Designing a nanobody against a RelE/StbE family toxin

The target was an addiction module toxin of the RelE/StbE family, from Azospirillaceae. Its site included a helical face bearing Leu20, Ala27, Lys30 and Leu31, a loop running from Ser63 to Ala65, and strands carrying the acidic Glu59 and Asp66 alongside the hydrophobic Val61 and Ile68. Other loops supplied the basic Arg50, Arg53 and Arg88.

Target sequence: MKVRWTRPATRNLMDIHDYLSQFNSAAALKLVKSLRAQAQGLGSHPQKGRQGRINGTRELVISGADFIIAYQITENSVDILAIRHTARDWPARLDR

Starting nanobody sequence: EVQLVESGGGVVQPGRSLRLSCAASGFTISKYAVHWVRQAPGKGLEWIGNIFNLGVAFYNPSLKSLVTISRDDSTNTLYLQMNSLRAEDTAIYYCARPDYSSPDYGGGGFAYWGKGTLVTVSS

The predicted pose of the binder on its target:
Amino acid sequence: MKVRWTRPATRNLMDIHDYLSQFNSAAALKLVKSLRAQAQGLGSHPQKGRQGRINGTRELVISGADFIIAYQITENSVDILAIRHTARDWPARLDR
Amino acid sequence: EVQLVESGGGVVQPGRSLRLSCAASGFTISKYAVHWVRQAPGKGLEWIGNIFNLGVAFYNPSLKSLVTISRDDSTNTLYLQMNSLRAEDTAIYYCARPDYSSPDYGGGGFAYWGKGTLVTVSS
């Protein structure tokens, strides 16, 4: 299936790169390449992720790095909806 | 059985440094993104940072100049180095680990916690 990137997901990936590059640019590039590759792999294996928190979505867990790729499966495509770090906004996000 | 045991807490004077340890057992620490979290008296949990399997640390932006997270894979131990300690750094310090297979993963919590180590910054 074709893999389509939403603008929010593209922005998430850029933000991850920019954040990590402040500390280690080589590791930032390696992580971003891995995230992009795993998202693209969903085109071949759209059922790989678990059922998402929002109905109609799925989540691919990126073990060892605390990232989740949120996506949906349409008739013609896998749409990458978001990439999020599970801990950066925690627990402040729990207060909201 | 997964266990996390924090140590190195105590009473320190303002301006001093302290290194905390988190001894992990029941899993290989380099395979997980292990985190430091603290809770000041009467406050909620505050995320300090993590170190993930590539050995690169993420930090809470408000704390990044004050702390360094490191890992010794040969002893399966996570460290938190804290510098220039202030009274507001008084807290119970925890290390924590996710469960990547849990349906709750990514929902704002960790599956495994240590009991914590108390740091009191007092003159």
């Amino acid at each position: 299936m074709k893999v389509r990137w939403t603008r929010p997901a593209t922005r998430n990936l850029m933000d991850i790169h920019d954040y990590l590059s402040q500390f280690n640019s080589a590791a930032a590039l390696k992580l971003v390449k891995s995230l992009r590759a795993q998202a693209q792999g969903l085109g071949s294996h759209p059922q790989k992720g678990r059922q998402g928190r929002i109905n109609g979505t799925r989540e691919l867990v990126i073990s060892g790095a605390d990232f989740i790729i949120a996506y949906q499966i349409t008739e013609n495509s896998v749409d990458i909806l978001a990439i999020r770090h599970t801990a950066r906004d925690w627990p402040a996000r729990l207060d909201r | 059985e997964v266990q996390l045991v924090e140590s190195g807490g105590g009473v320190v004077q303002p301006g001093r440094s302290l290194r905390l340890s988190c001894a992990a057992s029941g899993f290989t620490i380099s395979k997980y993104a292990v985190h430091w979290v603290r809770q000041a008296p009467g406050k909620g949990l505050e995320w300090i940072g993590n170190i993930f399997n590539l050995g690169v640390a993420f930090y809470n932006p408000s704390l990044k100049s004050l702390v360094t997270i490191s890992r010794d894979d040969s002893t399966n131990t996570l460290y938190l180095q804290m510098n220039s300690l202030r009274a507001e750094d008084t807290a119970i310090y925890y290390c924590a680990r996710p469960d990547y297979s849990s349906p709750d993963y990514g929902g704002g919590g960790f599956a495994y916690w240590g009991k914590g180590t108390l740091v009191t910054v007092s003159s």

All structures and outcomes here were predicted by a model, and none was checked by experiment. Numbering runs sequentially along each chain and follows no antibody scheme.

The first design, P98R in CDR3, was predicted to bind more tightly than the start. Binder Pro98 had only grazed target Asp66, whereas the long, positive arginine formed a salt bridge with it, a plausible source of the gain. The pose also shifted, bringing CDR1 against target Ser63. This became the best design so far.

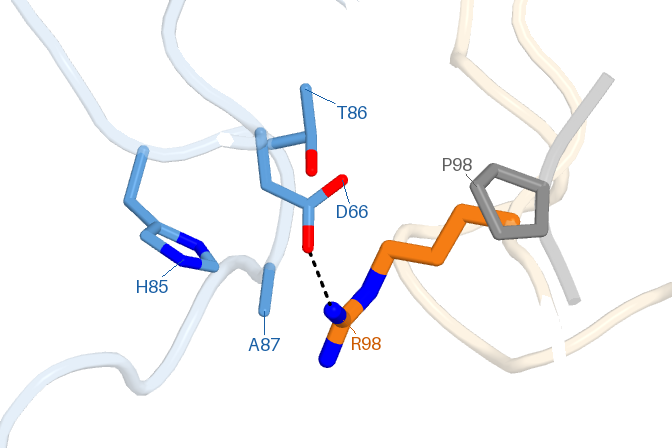
P98R near target Asp66 and His85, with the old side chain gray, the new one orange and target residues blue. Dashes in these pictures mark polar contacts in a single prediction; the discussion ignores those that don't recur across predictions.

Adding F52Y in CDR2 left predicted binding about the same. Both rings rested on target Leu31 and Ala65, and tyrosine added contact with target Gly64 and a hydrogen bond to the Ala65 backbone. That bond perhaps only repaid the cost of taking the hydroxyl out of water. The replacement was not kept.

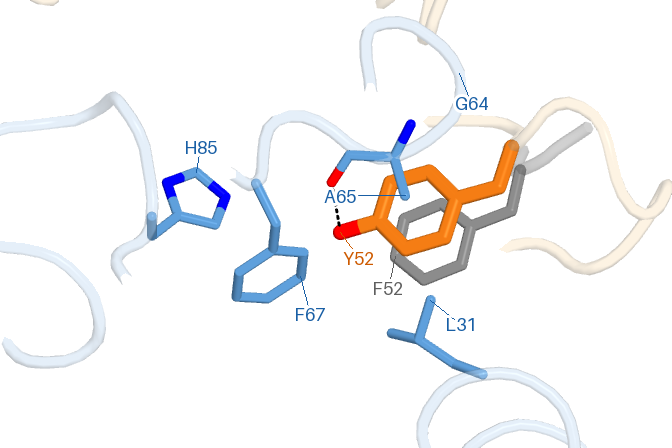
F52Y beside target Leu31, Gly64 and Ala65.

K31N+R98P+G108N was predicted to bind more weakly. It removed the binder's Arg98 salt bridge while altering Lys31, whose backbone bonded to the target's Ser63 loop, and the lightly engaged Gly108. No reliable pose emerged, so the new contacts were unknown.

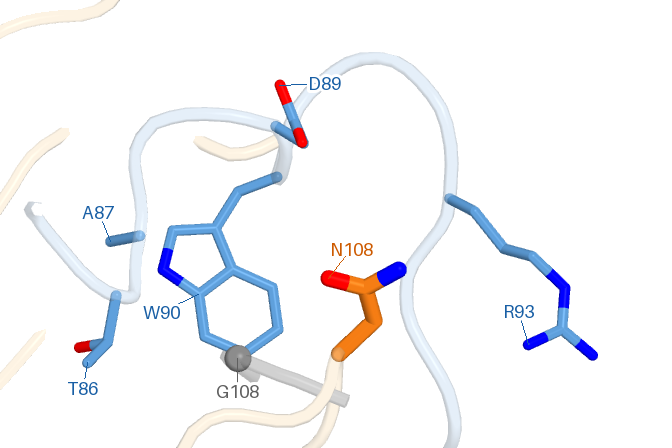
G108N with target Thr86, Ala87 and Trp90.

Weaker binding was also predicted for F58W+P103Q. Binder Phe58 had lain against target Leu20 and Ala27, while Pro103 hardly reached the target. Tryptophan may have been too bulky for that helical face, but the design could not be placed reliably, and neither replacement was tried alone.

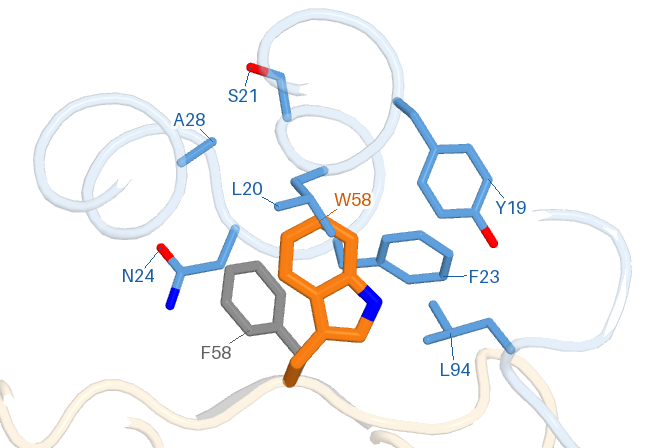
F58W laid onto the earlier pose, near target Tyr19, Leu20 and Phe23.

R98Y+S102W+Y105E was predicted to bind far more weakly, with no dependable pose. Besides Arg98, the binder lost Tyr105, which had hydrogen-bonded to target Arg50 and Glu59 and covered Val61, Ile68 and Thr86. Glutamate would probably suit that partly hydrophobic, partly acidic patch poorly. Tryptophan also added bulk where the backbone of binder Ser102 had bonded to target Arg50.

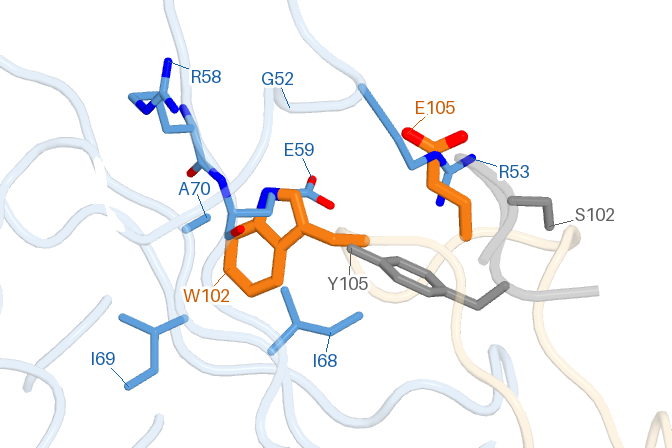
Y105E and S102W laid onto the earlier pose, near target Arg53, Glu59 and Ile68.

With K31D+R98G+G108N, the nanobody was predicted to bind more weakly, and its placement was uncertain. Glycine left no side chain to pair with target Asp66, though the other two replacements may have shared the blame.

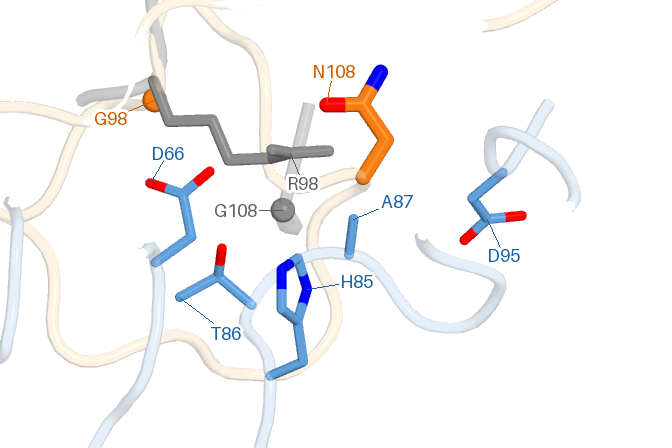
G108N and R98G with target Asp66, Thr86 and Ala87.

R98A alone was predicted to bind more weakly. Alanine's methyl group could not replace the salt bridge to target Asp66, and no clear pose was found. This design showed that removing the arginine was enough to do harm.

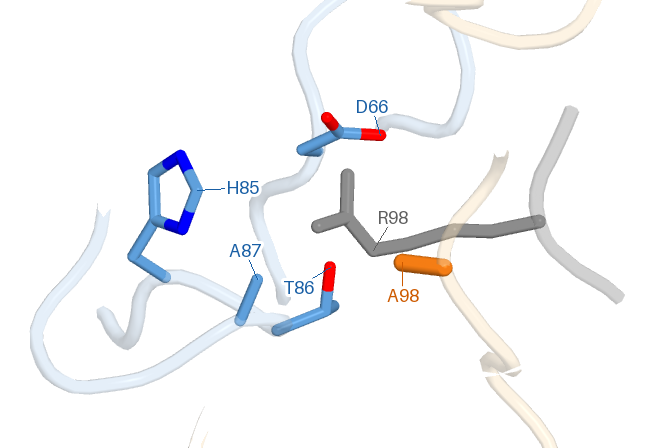
R98A near target Asp66, His85 and Thr86.

K31S+P103G+G107E made no appreciable difference to predicted binding and was not kept. Binder Gly107 had just brushed target Arg88, whereas glutamate formed salt bridges with target Arg53, Arg84 and Arg88. However, binder position 31 lost its backbone bond to target Gly64, and binder Tyr105 its bond to target Glu59. Gains and losses may have cancelled, and exposed salt bridges are often worth little.

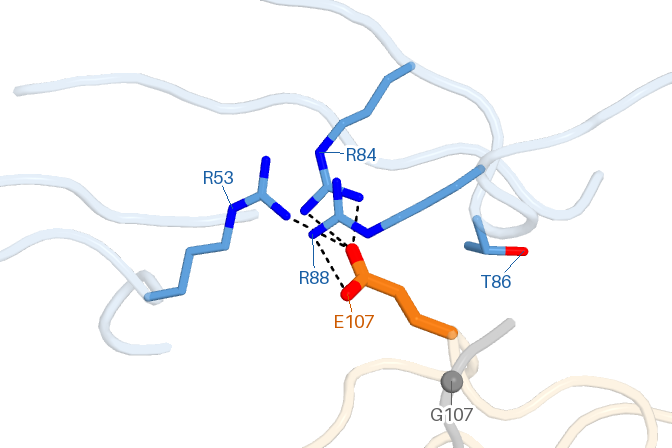
G107E among target Arg53, Arg84 and Arg88.

The prediction for Y32T+G107K was weaker binding. Binder Tyr32 had leaned on target Ser63, which the smaller threonine scarcely reached, and the new lysine put a positive charge close to target Arg88. The pose shifted, and lost packing, repulsion or both could have been responsible.

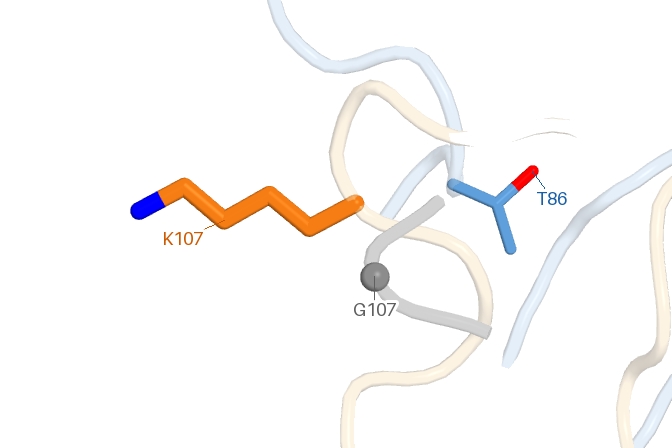
G107K beside target Thr86.

H35Y+R98L was predicted to bind more weakly and gave no trustworthy pose. Target Asp66 had received a hydrogen bond from binder His35 and a salt bridge from binder Arg98. A larger ring and an uncharged leucine presumably served that carboxylate less well.

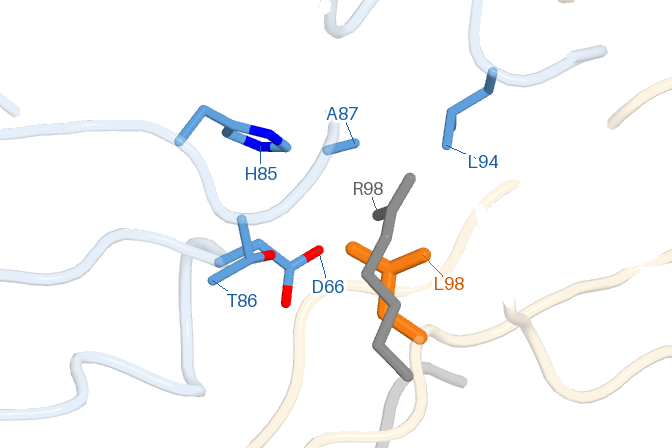
R98L with target Asp66, Ala87 and Leu94.

F110S was predicted to bind about as tightly as the best design so far and was set aside. Neither side chain held a steady target contact. The pose shifted, adding packing on target Phe23, Trp90 and Pro91 while losing contacts that included the binder's Arg98 salt bridge. Other contacts could apparently offset that bridge in a different pose.

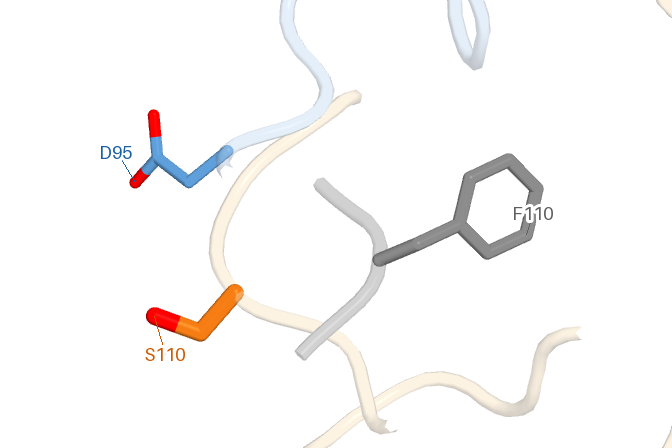
F110S near target Asp95, with the old binder laid onto the new pose.

For L54I+R98P+G108N, predicted binding was far weaker. The binder again lost Arg98, along with the leucine that had rested on target Lys30. Without a credible pose, contacts could not explain why this drop was so large.

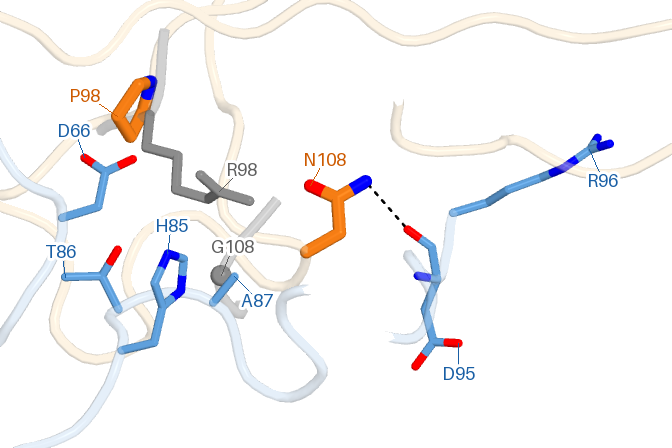
R98P and G108N near target Asp66, Thr86 and Ala87.

K31N+F52Y+G109Y was predicted to bind far more tightly, and all three replacements joined Arg98 in the best design so far. Binder Gly109 had made no lasting contact, but tyrosine there hydrogen-bonded to target Arg88 and lay against Arg88 and Arg96. Aromatic rings pair well with the flat, charged end of arginine. Since binder positions 31 and 52 kept their contacts, and F52Y alone had been neutral, Tyr109 was the likeliest contributor, although no design isolated it.

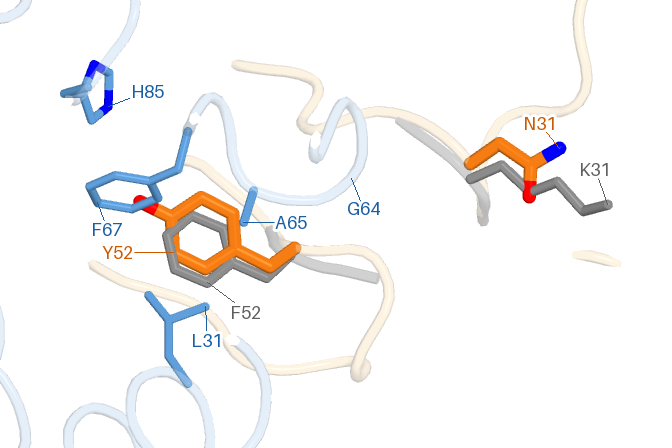
F52Y and K31N with target Leu31, Gly64 and Ala65.

On that background, Y52W+P103T+Y105R was predicted to bind far more weakly. The tryptophan reached additional target residues, Leu20 and Phe67, and the threonine settled against target Arg50 and Arg53. Binder Arg105, however, held no stable contact where tyrosine had bonded to target Glu59 and covered Val61, Ile68 and Thr86. That loss probably outweighed the added packing, though the three effects were not separated.

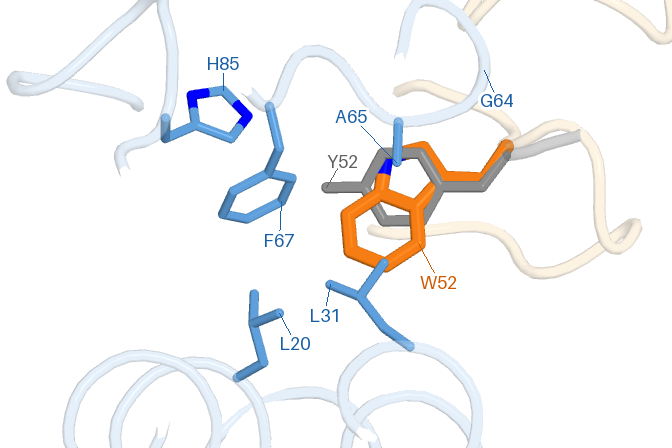
Y52W among target Leu20, Leu31, Ala65 and Phe67.

Tighter binding was predicted for N53S+L54I in CDR2, and both replacements were carried forward. Serine preserved asparagine's backbone hydrogen bond with target Gly64. Isoleucine gave up a backbone bond to target Lys30 but extended the packing from Lys30 to Leu31 and Ser34. Its branched shape may have fitted that helix better, though the gain belonged to the pair.

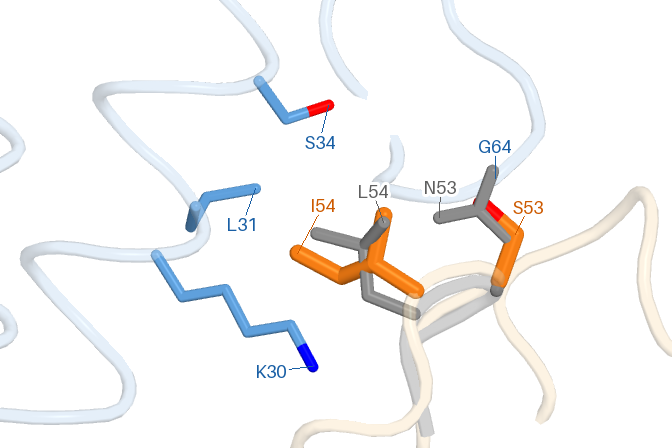
L54I and N53S beside target Lys30, Leu31, Ser34 and Gly64.

S101F+S102T was predicted to bind far more weakly than this new best. The phenylalanine, like the serine before it, only skimmed target Arg50, while the threonine lost the backbone hydrogen bond that binder Ser102 had made to that arginine. Binder Tyr100 and Tyr105 each lost a contact too, suggesting that the larger side chains disturbed CDR3.

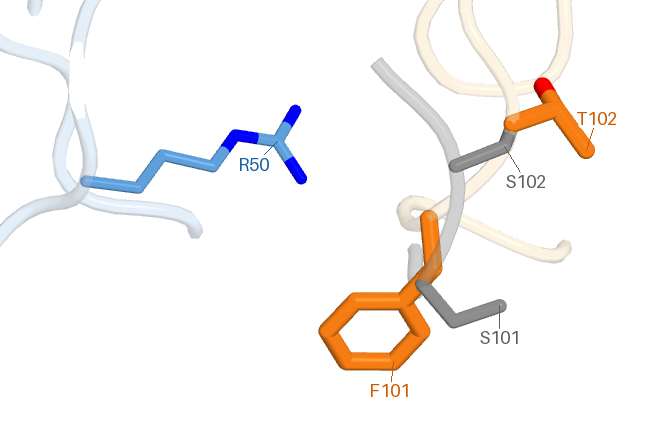
S101F and S102T next to target Arg50.

With Y52N, the nanobody was predicted to bind far more weakly and had no convincing pose. Binder Tyr52 had covered target Leu31, Gly64 and Ala65, a largely nonpolar surface that a short, polar asparagine probably could not fill.

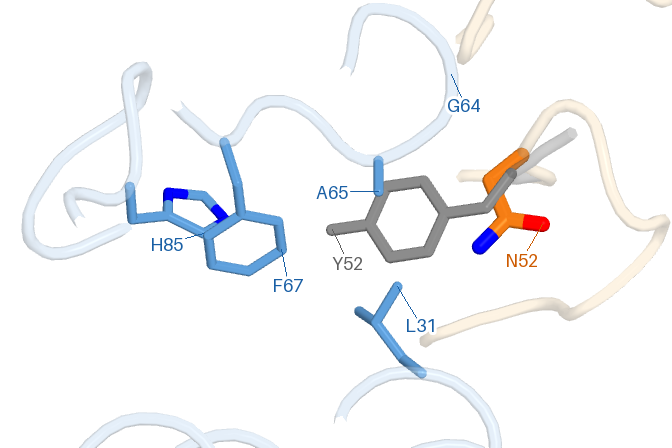
Y52N near target Leu31, Gly64 and Ala65.

The best design overall was K31N+F52Y+N53S+L54I+P98R+G109Y. It was predicted to bind far more tightly than the start, with a confidently modelled interface.

Final nanobody sequence: EVQLVESGGGVVQPGRSLRLSCAASGFTISNYAVHWVRQAPGKGLEWIGNIYSIGVAFYNPSLKSLVTISRDDSTNTLYLQMNSLRAEDTAIYYCARRDYSSPDYGGGYFAYWGKGTLVTVSS

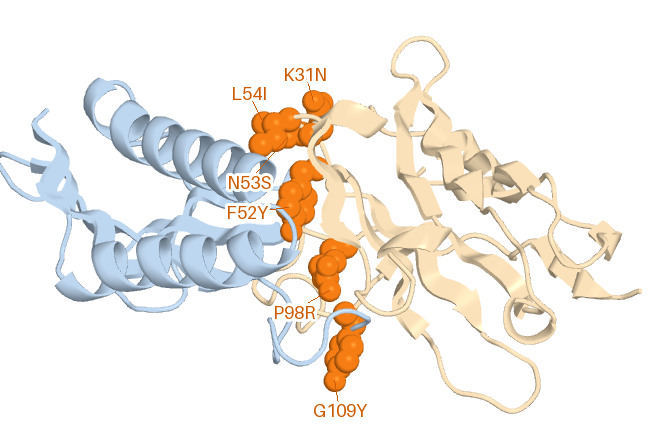
The final complex, with the target pale blue, the binder pale orange and side chains that differ from the start as orange spheres.

The predictions favored a binder that surrounded target Asp66 with partners: a positive arginine at position 98 and hydrogen bonds from His35 and Tyr100. Against the target's helical face, they favored an aromatic ring at binder position 52 and hydrophobic side chains at 54, 56 and 58, while the backbone at 31, 33 and 53 held the target's Ser63 loop. In CDR3, the preferred design had small serines at 101 and 102, Tyr105 over target Val61 and Ile68, and Tyr109 beside target Arg88.

The clearest things to avoid in the binder were removing Arg98 and putting a small polar residue at 52. Designs with several replacements also argued, less directly, against charge at 105, extra bulk at 101 and 102, and lysine at 107. Added contacts did not reliably improve predicted binding when established ones were lost.